Researcher: The target is a bacterial miniconductance mechanosensitive channel.

Target sequence: MTDTFKNWRGMSNSGCRRMKRSLFIDQSSVHFMSDEEQQKLKDFLLLDQYLNAKNSEIEEFNKHLSNQSRYNKRRLTNIGTFRAYVEFYLRQHKGIAQNQTIIVRQLQPTSQGLPLEIYAFTNTIAWVSYEAIQSDIFDHLIAILPEFGLRVYQAPSGHDLQRLTAEIHPS

Starting minibinder: MSKEEREKLVEYYGERMFELMRKGKGAEKTQALLKFLRRNFTLDEYNRILDIAYEKYDAWEAAQ

The predicted pose of the binder on its target:
């Protein structure tokens, strides 16, 4: 009953339920993308339109630099490209209301990693369907992170520390 | 541009984003505004703009 009542509040929003949740990225996995990495993403994840357009924008921006100070140049990052991918993925996901706002944004880094916040609305108010849609999306996003050279934040475990110690002192 | 002028822009675009969110139309229009904001504001300013929009949206929704 209580969950049904809360879902009815969301029904004033065209039968949609808000999803606001972050994927926490390991900040050490963030880097500038090489041409090779970009080409692999174009071929594998159909990001060619985005990457071509973004490279054109970057080229135009860099033309305004005083004979092209390399330290001031804009460069493509894997996290920015992943954010664009998440936006594209959500815009074609049948569980997401396409007539509602979809926002994917990077928040301030935390001790739990770099949050990438997803703000969107599911096509349903039912809690079970909402959870299935959310899980489907986040499972996919976690699984595809390595294609962008990204990792989910994970605090070092005791096992991780033992493995590092063995590598330093192989004896 | 002065810090005061930038603060006024942050407030202005927070209201603009809220109005697009409230209308419930044009996910593509909100994407266009988001792309513009990413290019023209720092990350901190961008997030402040969206926090303003979220707060206004939550208040509007609660009043329905």
């Amino acid at each position: 009953m209580t969950d049904t009542f809360k879902n009815w509040r969301g029904m004033s929003n065209s039968g949609c339920r808000r999803m606001k949740r972050s994927l926490f990225i390991d900040q050490s996995s963030v880097h500038f993308m090489s041409d090779e990495e970009q080409q692999k993403l174009k071929d594998f994840l159909l990001l060619d339109q985005y990457l071509n357009a973004k490279n054109s924008e970057i080229e135009e921006f860099n033309k305004h630099l005083s004979n092209q100070s390399r330290y001031n140049k804009r460069r493509l990052t894997n996290i920015g490209t992943f954010r664009a991918y998440v936006e594209f993925y959500l815009r074609q996901h049948k569980g997401i209301a396409q007539n509602q706002t979809i926002i994917v944004r990077q928040l301030q880094p935390t001790s739990q990693g770099l949050p990438l916040e997803i703000y969107a609305f599911t096509n349903t108010i039912a809690w079970v369907s909402y959870e299935a849609i959310q899980s489907d999306i986040f499972d996919h996003l976690i699984a595809i992170l390595p294609e962008f050279g990204l990792r989910v934040y994970q605090a070092p475990s005791g096992h991780d520390l033992q493995r590092l110690t063995a590598e330093i002192h192989p004896s | 541009m002065s810090k005061e002028e930038r603060e006024k822009l942050v407030e202005y675009y927070g209201e603009r984003m809220f109005e697009l969110m409230r209308k419930g139309k044009g996910a593509e229009k909100t994407q266009a505004l988001l792309k513009f904001l990413r290019r023209n504001f720092t990350l901190d300013e961008y997030n402040r703009i969206l926090d303003i929009a979220y707060e206004k949206y939550d208040a509007w929704e609660a009043a329905q």

Modeller: All structures, and all verdicts on binding, are computed rather than measured.

Researcher: The first binder mutant combines p.Glu28Tyr, p.Lys35His and p.Glu61His. What happens?

Modeller: Glu28 forms a salt bridge with target Arg91, Lys35 has no steady partner, and Glu61 grazes target Asn13. The mutant ranks worse, so the starting design remains the template, the base for further swaps. No new side chain holds a contact, and binder Tyr54 loses its hydrogen bond to target Glu117. Losing both polar links may explain the drop.

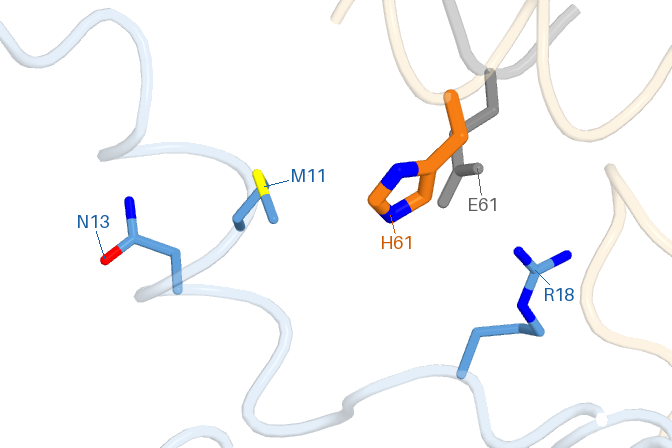
The p.Glu61His swap, old side chain gray and new orange, with target Met11, Asn13 and Arg18 in blue. These views use one predicted model apiece and draw its polar contacts as dashes; the discussion ignores those that don't recur across predictions.

Researcher: What about p.Arg39Trp, p.Leu50Phe and p.Glu61Asp?

Modeller: Arg39 pairs with target Glu57, Leu50 rests against target Ile103 and Arg105, and Glu61 brushes target Asn13. This mutant is far less likely to bind, by the model, and cannot be placed reliably. The added rings might crowd the interface, but no swap can be singled out.

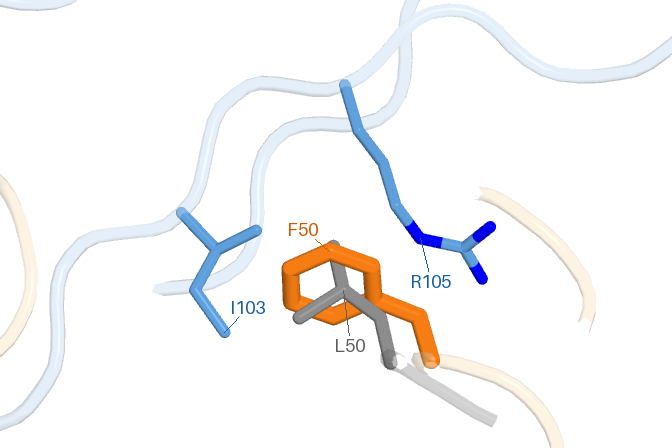
The p.Leu50Phe swap with target Ile103 and Arg105.

Researcher: And p.Glu28Asp alone, shortening the partner of target Arg91?

Modeller: It ranks about the same, and the template stays. Aspartate keeps the salt bridge, suggesting that either acid can reach.

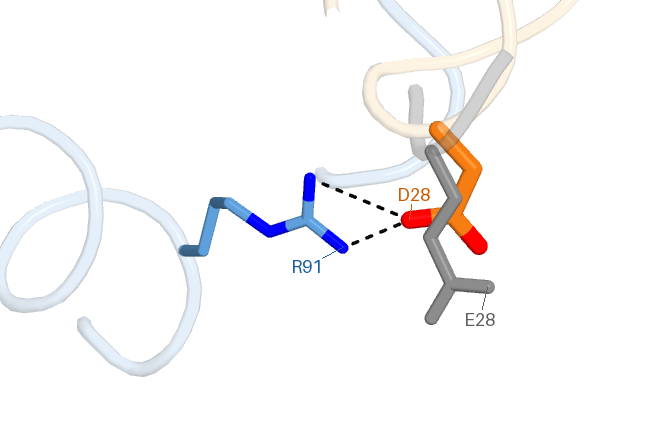
The p.Glu28Asp swap with target Arg91.

Researcher: How about p.Glu28Lys with p.Tyr57Leu?

Modeller: Besides Glu28's bridge, this involves Tyr57, which hydrogen-bonds to target Asn13 and lies against target Phe121. The modelled interface deteriorates. Lys28 finds no lasting partner, and Leu57 only skims target Tyr119. Reversing a charge near an arginine and removing an aromatic contact could both contribute.

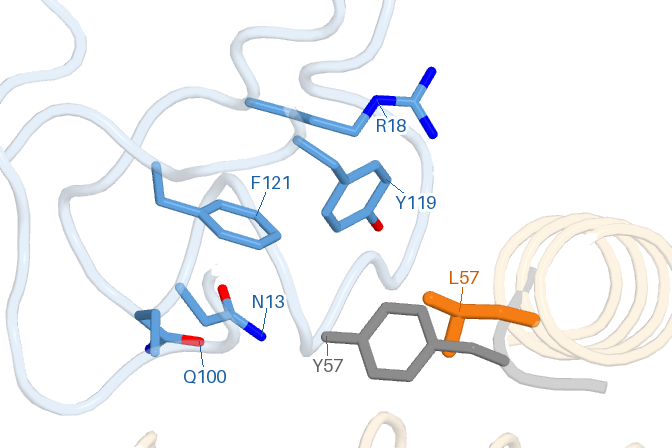
The p.Tyr57Leu swap with target Asn13, Tyr119 and Phe121.

Researcher: Suppose p.Tyr57Leu comes with p.Met21Phe and p.Glu28Ala instead?

Modeller: The additional position, Met21 in the first helix, sits against target Thr101 and Tyr119. The mutant ranks far worse, with no dependable placement. The previous mutant still docked without Glu28 or Tyr57, so the rigid Phe21 ring is a suspect, though unproven.

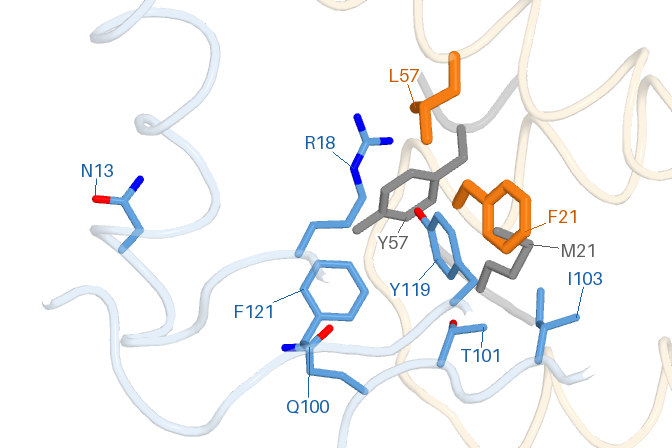
The p.Met21Phe and p.Tyr57Leu swaps with target Thr101, Tyr119 and Phe121.

Researcher: What does p.Asn47Asp do?

Modeller: Asn47, in the third helix, hydrogen-bonds with target Arg105 and the backbone of target Gln106. The mutant is predicted to bind worse. It docks differently, with Asp47 meeting target Arg18, Lys20 and Tyr119. Aspartate's side chain cannot donate a hydrogen bond as the amide can, which may unseat the original arrangement.

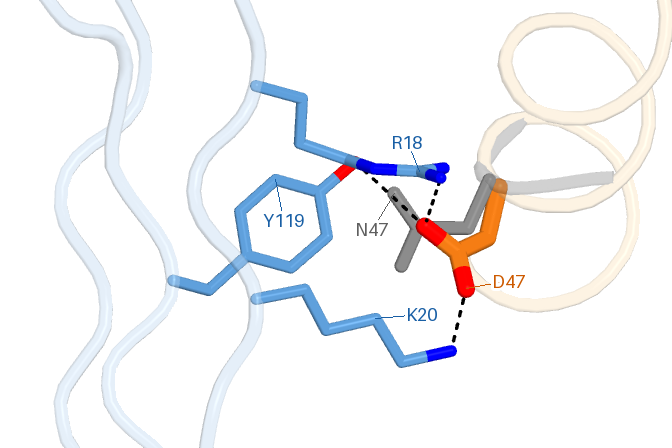
The p.Asn47Asp swap with target Arg18, Lys20 and Tyr119, the old binder overlaid on the new pose.

Researcher: And p.Thr30Ser, p.Arg39Asn and p.Asp58Glu together?

Modeller: Thr30 grazes target Thr101, while Arg39 and Asp58 form salt bridges with target Glu57 and Arg18 respectively. The modelled interface improves, and this becomes the template. Ser30 nestles against Thr101 with a hydrogen bond, Asn39 has no steady partner, and Glu58 only brushes target Arg18 and Lys20. Binder Glu61 now pairs with Arg18. The new links may outweigh the lost bridges, though each swap's share is unknown.

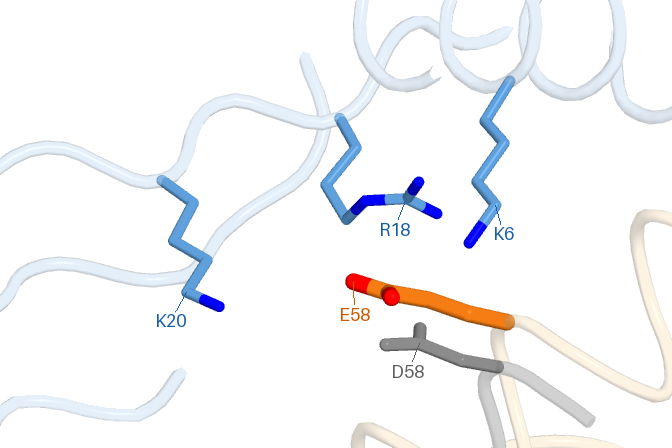
The p.Asp58Glu swap with target Lys6, Arg18 and Lys20.

Researcher: From that template, what about p.Asp51Tyr and p.Glu58Asp?

Modeller: Asp51 has a salt bridge to target Arg105, while Glu58 has only those light contacts. Predicted binding is far worse, and no trustworthy complex emerges. The starting design accommodated Asp58, so replacing the acid at 51 with a bulky neutral ring seems the likelier cause.

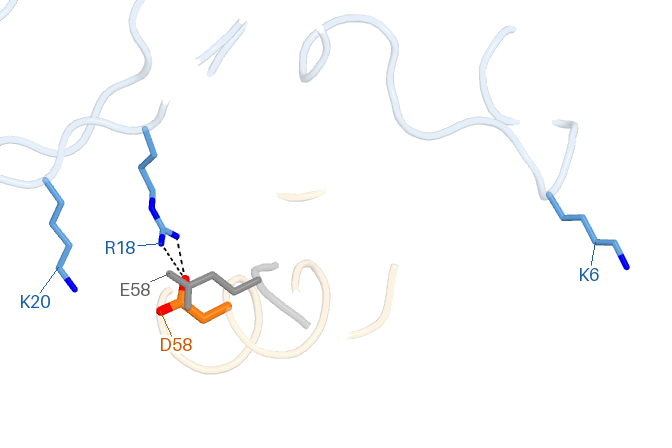
The p.Glu58Asp swap with target Lys6, Arg18 and Lys20.

Researcher: How does p.Leu50Met fare, where leucine meets target Ile103 and Arg105?

Modeller: It ranks worse. Methionine keeps both neighbors, but binder Ser30 and Gln31 lose their hydrogen bonds to target Thr101 and Ile102, and binder Asn47 loses its packing against Arg105. The longer side chain may nudge the helices out of position.

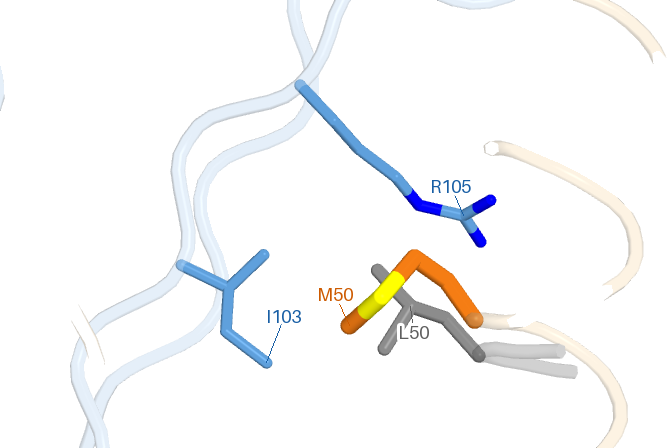
The p.Leu50Met swap with target Ile103 and Arg105.

Researcher: And p.Leu50Ala with p.Gln31Thr?

Modeller: Leu50 has the same partners, and Gln31 hydrogen-bonds to the backbone of target Ile102. The modelled interface deteriorates sharply. Ala50 reaches target Arg105 but no longer Ile103, and Thr31 merely grazes target Arg91. Binder Asn47 again loses packing. Both replacements may be too short to maintain the old contacts.

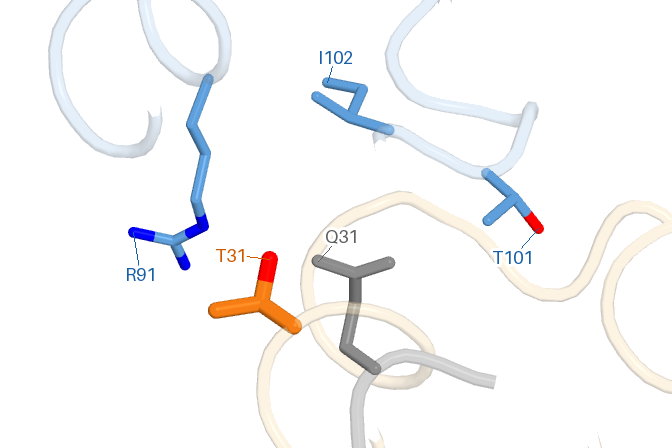
The p.Gln31Thr swap with target Arg91, Thr101 and Ile102.

Researcher: What about p.Glu61Tyr, at the residue now paired with target Arg18?

Modeller: That mutant is predicted to bind far worse. Tyr61 only skims target Cys16, the salt bridge disappears, and binder Asn47 no longer presses against target Arg105. As a lone swap, it suggests that this template relies on an acid facing Arg18.

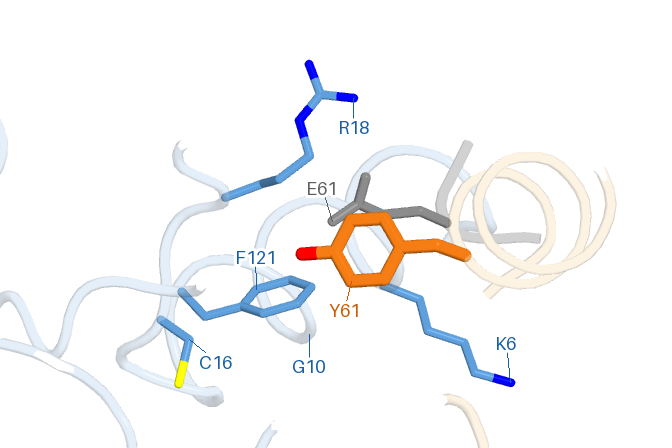
The p.Glu61Tyr swap with target Cys16, Arg18 and Phe121.

Researcher: How do p.Leu34Met, p.Glu58Gln and p.Glu61Leu do together?

Modeller: Leu34 rests on target Ile103, Glu58 brushes target Arg18 and Lys20, and Glu61 bridges to Arg18. The mutant ranks far worse, and its position is too uncertain to read contacts from. Removing acids beside a basic patch is a plausible cause, although Met34 may contribute.

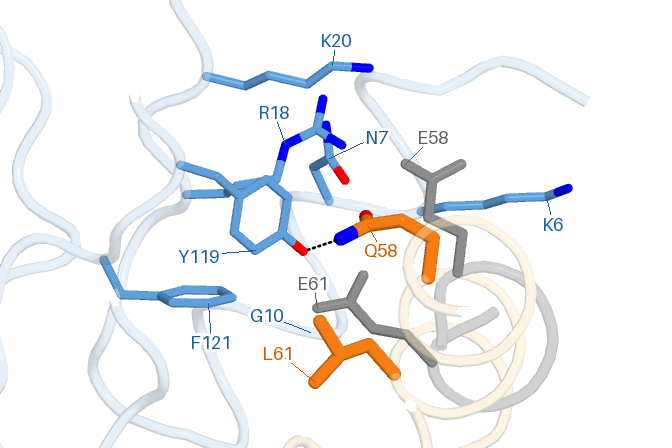
The p.Glu61Leu and p.Glu58Gln swaps with target Lys6, Arg18 and Lys20.

Researcher: What happens with p.Ser30Asn, p.Gln31Arg and p.Tyr54Asp?

Modeller: Ser30 and Gln31 hydrogen-bond to target Thr101 and Ile102. Tyr54 lies among target Lys20, Ile103, Arg105, Glu117 and Tyr119, hydrogen-bonding to Glu117. By the model, this mutant is less likely to bind. Asn30 keeps the Thr101 bond, but Arg31 loses the backbone bond and sits against the like-charged target Arg91. Asp54 bonds to Tyr119 and pairs with target Arg18 and Lys20, while binder Glu61 loses its bridge. The new charge pairs apparently cannot offset the repulsion and lost contacts.

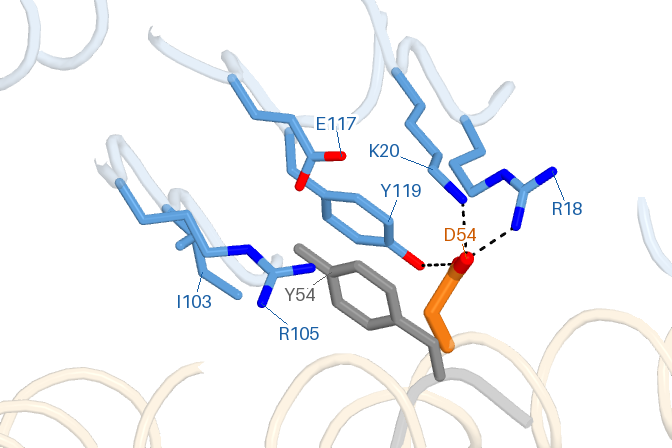
The p.Tyr54Asp swap with target Arg18, Lys20, Ile103 and Tyr119.

Researcher: And p.Leu50Val, back beside target Ile103 and Arg105?

Modeller: It ranks better and becomes the template. Valine keeps both contacts, while binder Tyr54 stops leaning on Arg105. The contacts alone don't explain the gain. Perhaps a compact, branched side chain suits a space where methionine is too long, phenylalanine too bulky and alanine too small, though the latter two came with other swaps.

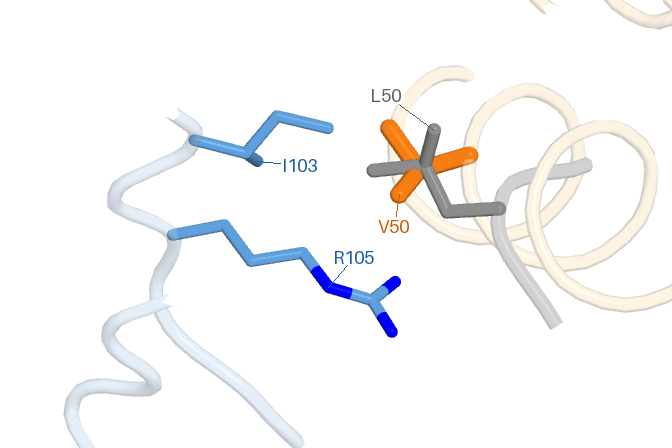
The p.Leu50Val swap with target Ile103 and Arg105.

Researcher: What about p.Gln31Tyr with p.Tyr54Phe?

Modeller: Gln31 touches target Ile102 and bonds to its backbone. Tyr54 contacts target Lys20, Ile103 and Tyr119 and bonds to target Glu117. The mutant is predicted to bind better and takes over as the template. Tyr31 keeps the backbone bond while spreading across target Arg91, Thr101 and Ile102. Phe54 gives up Glu117 but retains the other neighbors. Broader packing at 31 may help, and the hydroxyl at 54 looks dispensable here, but the effects aren't separated.

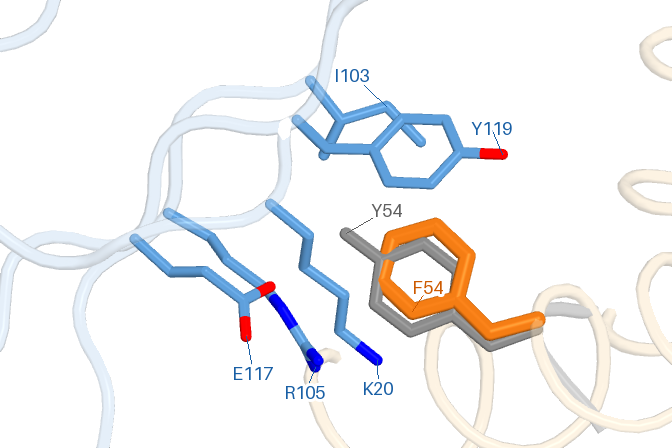
The p.Tyr54Phe swap with target Lys20, Ile103, Glu117 and Tyr119.

Researcher: And p.Tyr57Trp with p.Ala62Glu?

Modeller: Tyr57 lies against target Phe121, and Ala62 has no steady contact. The ranking is essentially unchanged, so the template stays. Trp57 still meets Phe121, Glu62 grazes target Lys6, and binder Asp44 gains a hydrogen bond to target Gln108. Either ring seems adequate at 57.

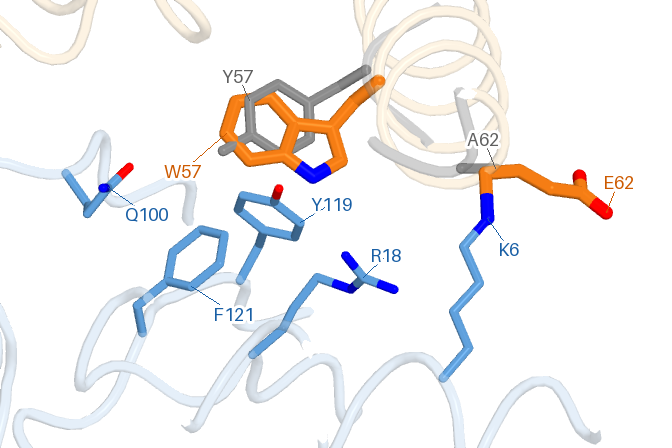
The p.Tyr57Trp and p.Ala62Glu swaps with target Lys6, Tyr119 and Phe121.

Researcher: Which design is best overall?

Modeller: The template carrying p.Thr30Ser, p.Gln31Tyr, p.Arg39Asn, p.Leu50Val, p.Tyr54Phe and p.Asp58Glu. It ranks far better than the start, and its interface is predicted with confidence.

Final sequence: MSKEEREKLVEYYGERMFELMRKGKGAEKSYALLKFLRNNFTLDEYNRIVDIAFEKYEAWEAAQ

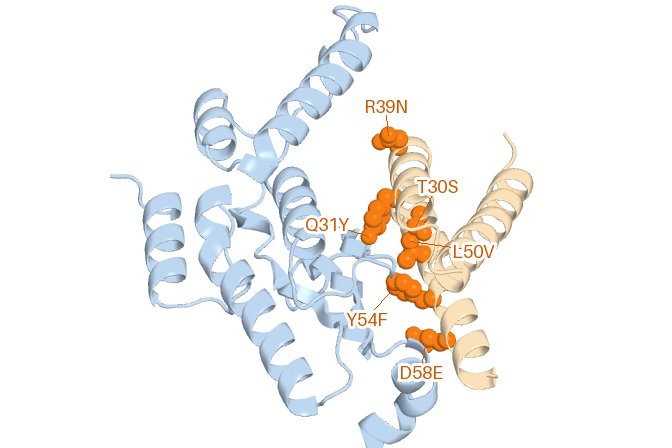
The whole final complex, target pale blue and binder pale orange, with side chains that differ from the start as orange spheres.

Researcher: So what does this target want from a binder?

Modeller: The predictions favor close-fitting nonpolar cover over the target's strands. Binder Leu34, a compact Val50 and an aromatic residue at 54 gather around target Ile103, while binder Met21 meets target Tyr119 and a ring at 57 meets target Phe121. Along the target's Thr101 and Ile102 loop, they favor binder Ser30 and Tyr31, which combine packing with hydrogen bonds. They also favor an amide at binder position 47, and acids at 51 and 61 facing target Arg105 and Arg18.

They disfavor aspartate at 47, methionine at 50 and tyrosine at 61. Less certainly, because those swaps came in groups, they argue against a very small or bulky residue at 50, a ring at 21 or 51, a positive charge near target Arg91, and removing the rings at 54 or 57.